Q: How does this 88-residue minibinder sit on its target, a DUF2442 domain-containing protein from Cyanophyceae?

Target: MNTLAIQTDIRVKNVLIHEDAFSVELMDGRTLTTPLAWFPRLLKANPEQLQKWEICGGGYGIHWEEIDEDISTEGLLRGAAAPQNQRQSLV

Starting design: ESRLERALKLLKEKLSDKDFELLKRALEKIFSSDNAEFNLVYVKDDGGKKKILGIQIIFPSSFPSDAKKFLYKHWDVFVEVLKEVLSQ

Modelled complex:
């Protein structure tokens, strides 16, 4: 009997824009919700511009042509865009 | 007082009883060891003390979609509560 481990897949499934944050839904079912303030060009953009995202990089990137911003899912998972970050669990 | 207890107290002050009960379950899952990961961003205040500027949350695939939907509906309150309890 084999208990199957969940396979990761960090390709973008969908992007949702909130007032102060955006969510990236991954193909593996995880959701990364990130403050817009981490990306100054996104923070400065108007709502119509933010809605005009495109999946790129074979699924591993998000591009906003009108804002000239590119974000990778690998970078989001690492928190690499944050000026200072500290990954932690609440437990 | 635990971080969860403080978070629940703050949420109850801001929400209807129905919304609080739904978000309480989401908070309880977030505070478990198996659920969400956080990536915290800090700035320093005038005294050099770190203050949380923003929070990235990584929700696992097992996290209930109804709970996420309620968190997004009340996102500003939820993030404010998290900043308060994590700043201890």
């Amino acid at each position: 009997m084999n208990t199957l481990a969940i396979q990761t897949d960090i390709r973008v499934k969908n992007v949702l824009i909130h007032e102060d944050a955006f969510s990236v839904e991954l193909m593996d079912g995880r959701t990364l919700t990130t403050p817009l303030a981490w990306f100054p060009r996104l923070l400065k953009a108007n709502p119509e511009q933010l809605q005009k995202w495109e999946i790129c990089g074979g699924g591993y990137g998000i591009h906003w042509e009108e804002i000239d911003e590119d974000i990778s899912t690998e970078g989001l998972l690492r928190g690499a865009a944050a000026p200072q970050n500290q990954r932690q669990s609440l437990v | 007082e635990s971080r969860l207890e403080r978070a629940l107290k703050l949420l109850k002050e801001k929400l209807s009883d129905k919304d609080f009960e739904l978000l309480k379950r989401a908070l309880e899952k977030i505070f478990s060891s198996d659920n969400a990961e956080f990536n915290l961003v800090y700035v320093k205040d005038d005294g050099g003390k770190k203050k949380i500027l923003g929070i990235q949350i990584i929700f696992p695939s097992s996290f209930p979609s109804d709970a996420k939907k309620f968190l997004y509906k009340h996102w500003d309150v939820f993030v404010e509560v998290l900043k308060e309890v994590l700043s201890q």

A: Its second strand pairs with a target strand, binder I57 and F59 making backbone hydrogen bonds with target T33 and T31. Binder V41 and Q56 lie against target W38, while K68, Y72 and W75, on the binder's third helix, reach target H18, A21, S23, T31 and T33. All structures and binding effects here are computed, not measured, and may be mistaken.

Q: Does the binder substitution I55R weaken binding?

A: Yes, it is predicted to weaken it greatly. I55, on the second strand, only grazes target T33 and P35, yet the mutant has no reliable pose. A long, charged side chain may disturb the binder's own packing.

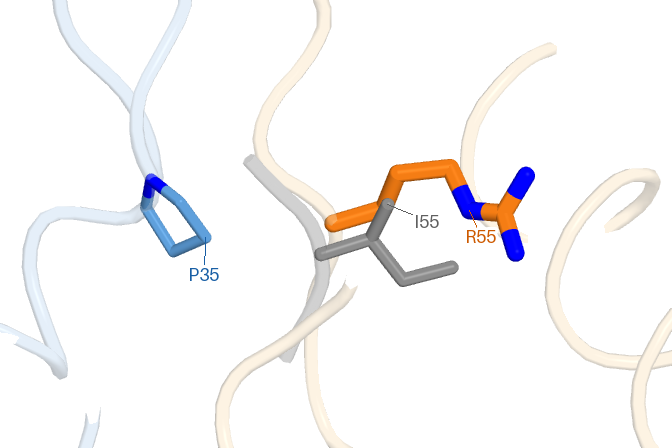
I55R near target P35, with the old side chain gray, the new one orange and target residues blue. Throughout, dashed lines are the polar contacts of just the one model drawn; some don't hold up in repeat predictions, and the text doesn't count them.

Q: Predict the consequence of W75M for target engagement.

A: Probably weaker engagement. The helix tryptophan covers target A21 and T33. Methionine reaches only T33, and binder Y72 stops packing there, so the broad ring may also support its neighbour.

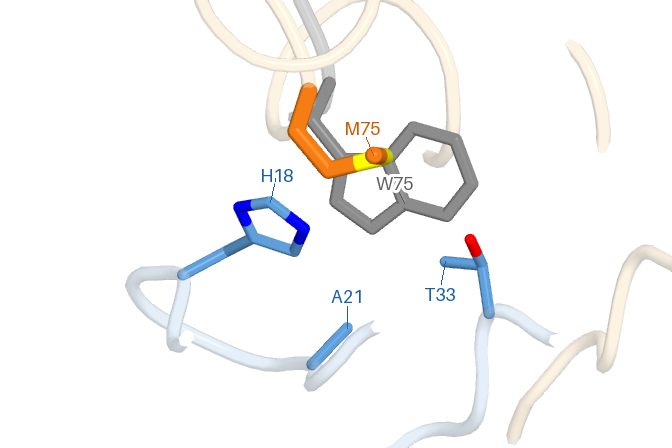
W75M with target H18, A21 and T33.

Q: Suppose someone swaps in S33H. Is that an upgrade for binding?

A: No, the prediction is more of a wash. Neither serine nor histidine holds a lasting target contact from this loop.

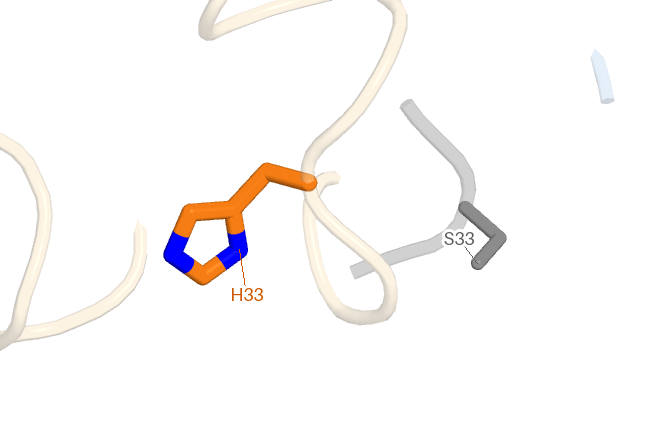
S33H, with the old binder laid onto the new pose and no target residue near enough to draw.

Q: Is the Y72T mutant predicted to strengthen or weaken binding?

A: Predicted to weaken it. Tyrosine rests against target H18 and T33 and hydrogen-bonds to target S23 and T33. Threonine keeps only the H18 contact, probably being too short to reach the others from the helix.

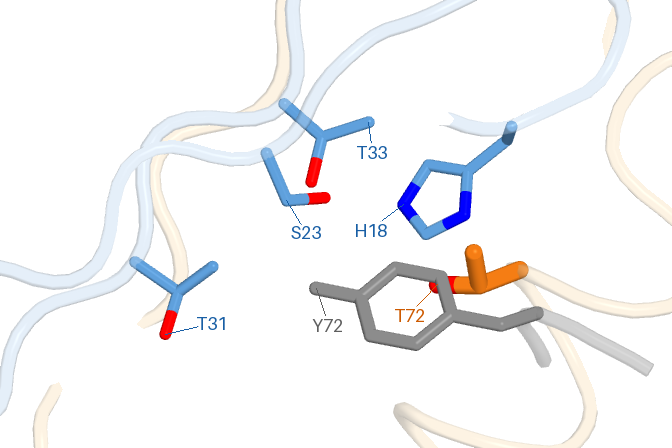
Y72T with target H18, S23, T31 and T33.

Q: How does binding shift, if at all, with P60L?

A: Predicted binding stays about level. The loop proline brushes target G29 and R30, and leucine settles against R30 with no evident benefit. The starting sequence remains the working design.

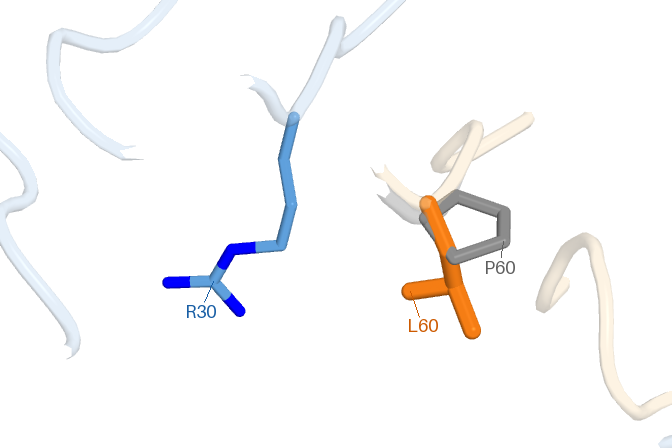
P60L beside target R30.

Q: Does I58Y weaken binding?

A: Yes, predicted binding falls sharply. I58 sits in the paired strand against target L32, and the mutant finds no dependable placement. A larger ring with a polar tip may not fit this hydrophobic spot.

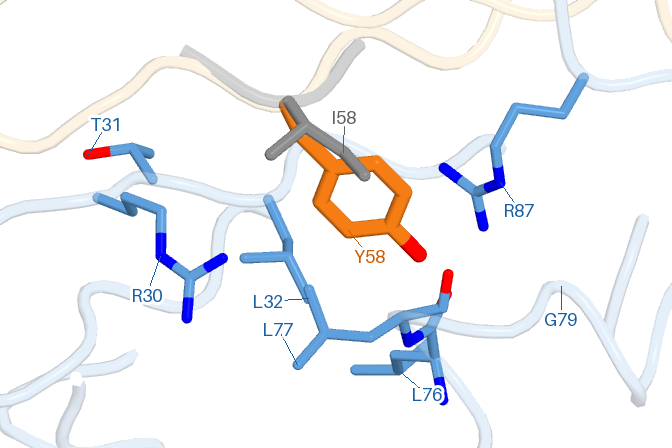
I58Y laid onto the earlier pose, with target residues including L32, L76 and L77.

Q: What is the likely consequence of I57V for engagement?

A: Probably stronger engagement, and V57 enters the working design. Both residues make the same backbone hydrogen bond with target T33, so the contacts don't explain the gain. Valine keeps the branching that suits a strand, and its smaller size may fit better.

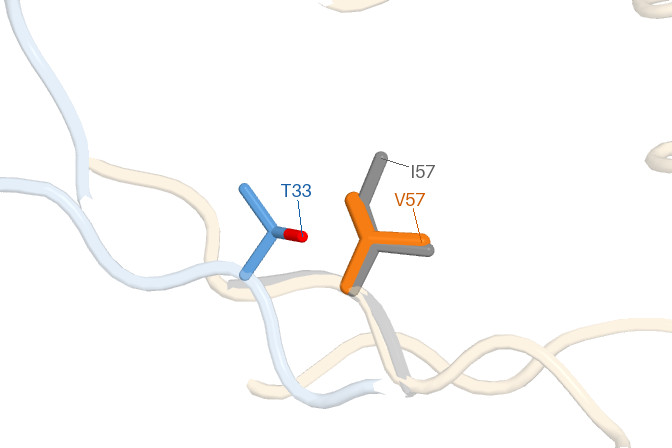
I57V beside target T33.

Q: Suppose I55A and V57D go in together. Is that an upgrade?

A: No, a large predicted downgrade. I55 skims target T33, P35 and W38, and V57 pairs with target T33, but the mutant has no convincing pose. Alanine removes hydrophobic bulk, while aspartate adds charge and suits strands poorly. Either could unsettle the second strand.

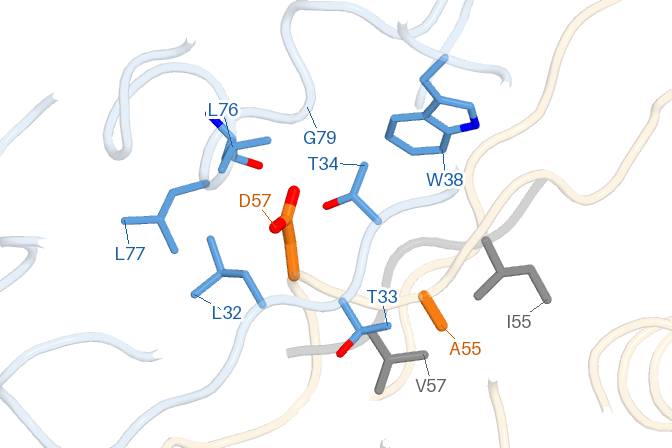
I55A and V57D laid onto the earlier pose, with target residues including L32, T33, T34 and W38.

Q: Is F38L predicted to strengthen or weaken binding?

A: Predicted to strengthen it, so L38 joins V57 in the working design. On the first strand, phenylalanine touches target L90 and makes a backbone hydrogen bond with target Q88. Leucine keeps only the hydrophobic L90 contact, which leaves the improvement unexplained.

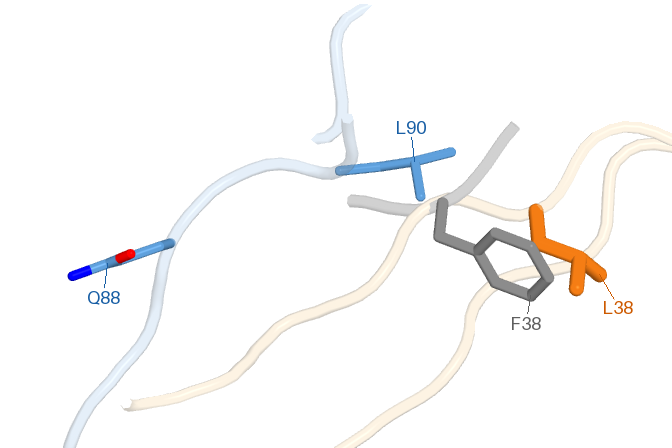
F38L with target Q88 and L90.

Q: Can you tell me how binding shifts, if at all, with F59N?

A: It shifts far downward in the prediction. F59 pairs its backbone with target T31 and also lies against that residue. With asparagine no trustworthy pose emerges, suggesting that a small polar side chain cannot hold this end of the strand in place.

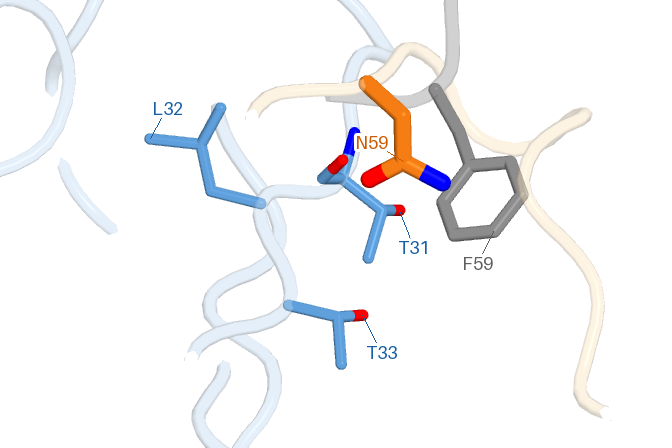
F59N with target T31, L32 and T33.

Q: Does Y72L weaken binding?

A: Yes, by a wide predicted margin. Leucine still touches target T33 but gives up target H18 and the hydrogen bonds to target S23 and T33. Hydrophobicity alone seems insufficient at this helix position.

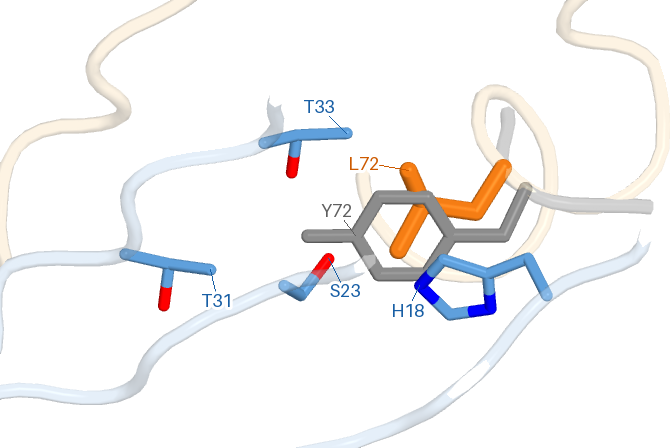
Y72L with target H18, S23, T31 and T33.

Q: Predict what L53F does to target engagement.

A: Probably no real change. L53, on the second strand, has no consistent target partner, whereas phenylalanine reaches target A37 and W38. Binder D76 also comes near target D20, and repulsion between those negative charges might offset the new packing. L53 stays.

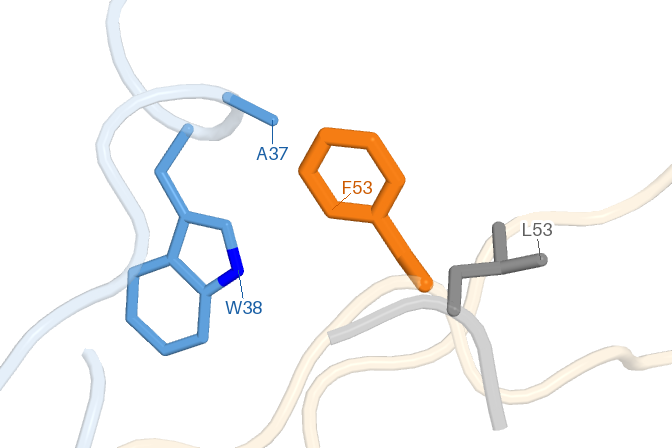
L53F with target A37 and W38, the old binder laid onto the new pose.

Q: Would swapping in Y72E be an upgrade?

A: No, a steep predicted downgrade. Glutamate preserves the target H18 contact and the hydrogen bonds to target S23 and T33, and binder K68 gains packing against target T31. But tyrosine's packing against target T33 is lost. The hydrogen bonds apparently aren't enough without the ring, or the charge is costly.

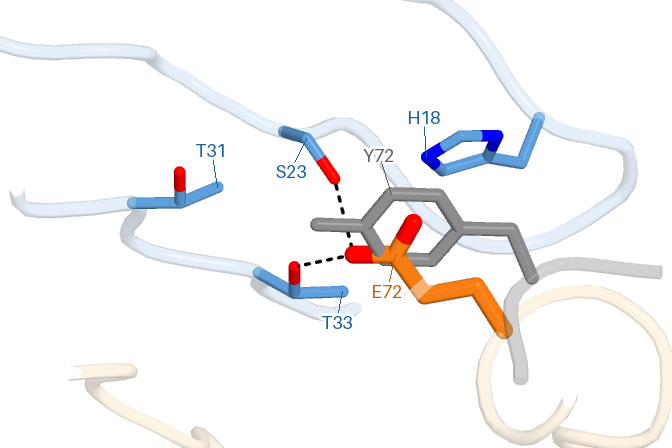
Y72E with target H18, S23, T31 and T33.

Q: Is Y42R expected to strengthen or weaken binding?

A: Neither; predicted binding stays about the same, and Y42 remains. In the working design this first-strand tyrosine has no persistent target contact. Arginine hydrogen-bonds to target Q86 and Q88, but such bonds may do little more than replace bonds to water.

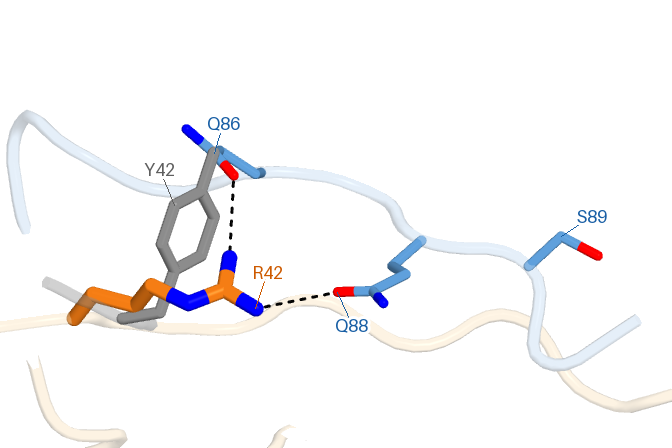
Y42R with target Q86, Q88 and S89.

Q: How does binding move, if at all, with Y42L plus Y72R?

A: It is predicted to drop a long way. L42 picks up a contact with target Q86, while R72 retains target H18 but loses target S23 and T33. The other mutants at position 72 make arginine the likelier cause, though this pair doesn't isolate it.

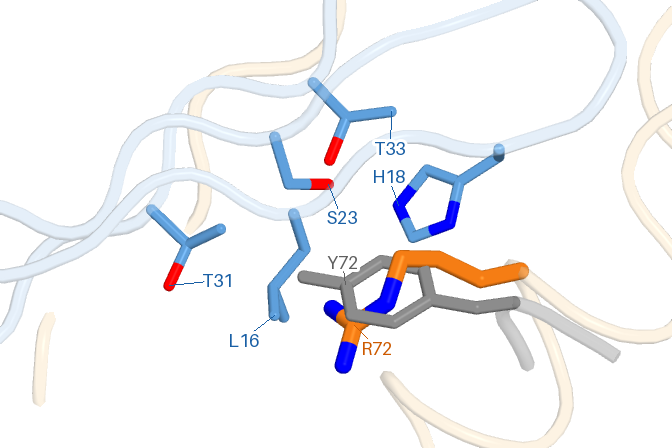
Y72R with target L16, H18, S23, T31 and T33.

Q: Does F59Y together with Y72L weaken binding?

A: Yes, it is expected to. Y59 keeps the backbone bond and packing with target T31. L72 lies against target L16, H18 and A21, without tyrosine's hydrogen bonds. Binder Y42, K68 and W75 gain packing against target Q86, T31 and D20, respectively, which may be why the loss is milder than with Y72L alone.

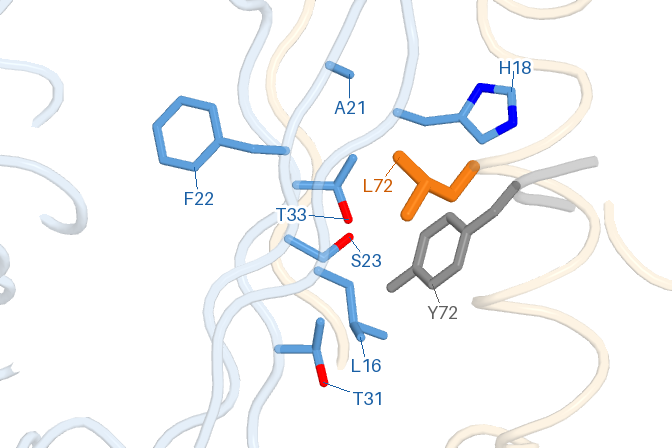
Y72L in the double mutant, with target residues including L16, H18, A21, S23 and T33.

Q: What do you predict for engagement with Y72V?

A: Probably much weaker engagement. Valine, short and without a hydroxyl, touches target H18 but neither S23 nor T33. New contacts from binder Y42 to target Q86 and binder W75 to target A21 don't make up the difference.

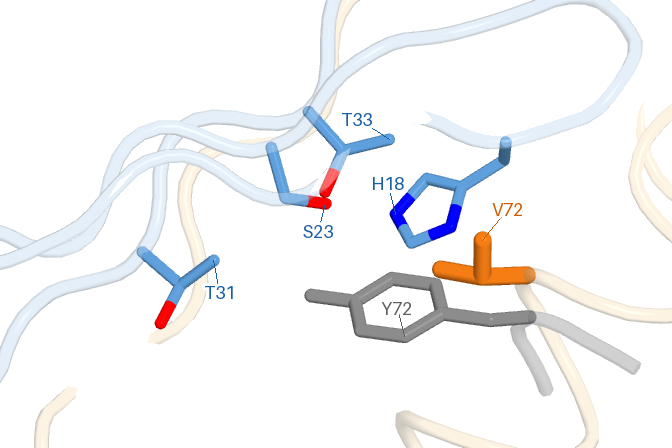
Y72V with target H18, S23, T31 and T33.

Q: Suppose someone swaps in F59Y alone. Is that an upgrade?

A: No, a predicted downgrade. The backbone bond and packing with target T31 persist, and binder W75 gains target A21, so the contacts offer no clear reason. The added hydroxyl may be poorly accommodated on this strand.

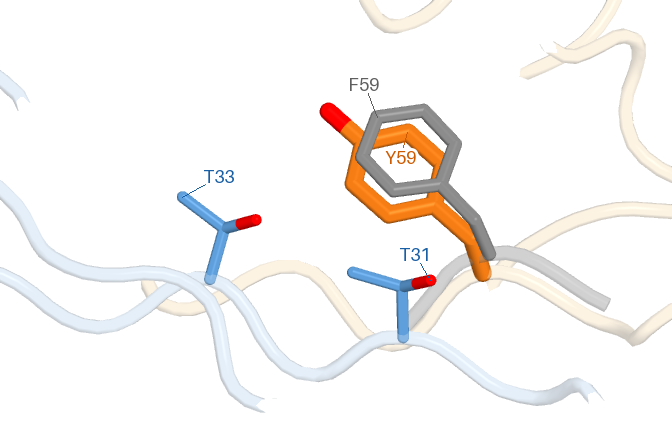
F59Y with target T31 and T33.

Q: Is the mutant with D34P and D76S predicted to strengthen or weaken binding?

A: Predicted to strengthen it, and both substitutions enter the working design. Neither aspartate holds a stable target contact, nor does the new loop proline, while S76 on the third helix just brushes target D20. The pose shifts, bringing binder V41, L53 and W75 against target P35, A37 and A21, respectively. Proline may stiffen the loop, and serine may ease repulsion from target D20, but their effects can't be separated.

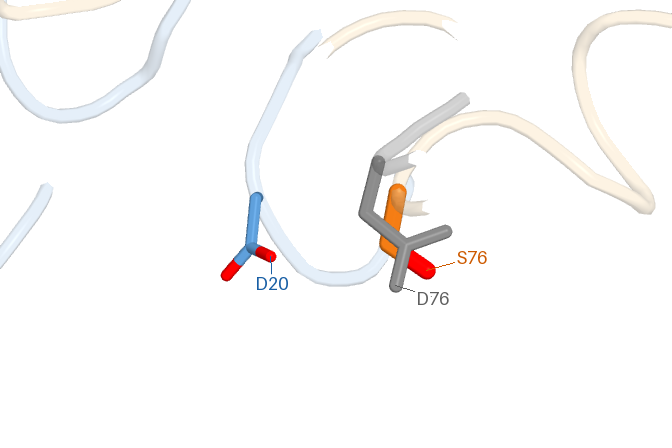
D76S beside target D20.

Q: Which design is best overall?

A: The one carrying D34P, F38L, I57V and D76S. It is predicted to bind far better than the start, with a confidently modelled interface.

Final design: ESRLERALKLLKEKLSDKDFELLKRALEKIFSSPNAELNLVYVKDDGGKKKILGIQVIFPSSFPSDAKKFLYKHWSVFVEVLKEVLSQ

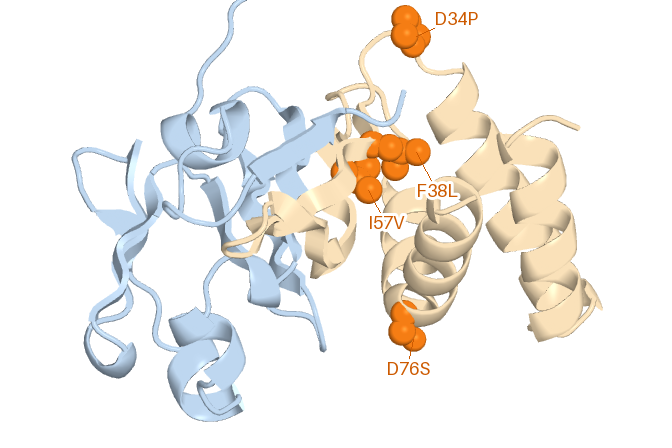
The final complex, with the target pale blue, the binder pale orange and side chains that differ from the start as orange spheres.

Q: What does this target want from a binder?

A: The predictions favor backbone pairing along two target strands. Binder V57 and F59 pair with target T33 and T31, while binder L38, L40 and Y42 pair with target L90, Q88 and Q86. Binder Q56 adds hydrogen bonds to target T34, R87 and the L76 backbone, and joins binder V41 and L53 around target W38.

On these binder strands, they favor hydrophobic side chains of a particular size: valine over isoleucine at 57, isoleucine at 58 against target L32, phenylalanine at 59, and leucine over phenylalanine at 38. On the helix, they favor tryptophan at 75 and tyrosine at 72, where no replacement tried reproduces both the ring's packing and the hydrogen bonds. Proline at 34 and serine at 76 are favored as a pair.

They argue against arginine at 55, tyrosine at 58, polar groups at 59 and, more tentatively, negative charge at 57 or near target D20. Extra contacts from positions 42, 53 or 60 bring no predicted gain on their own.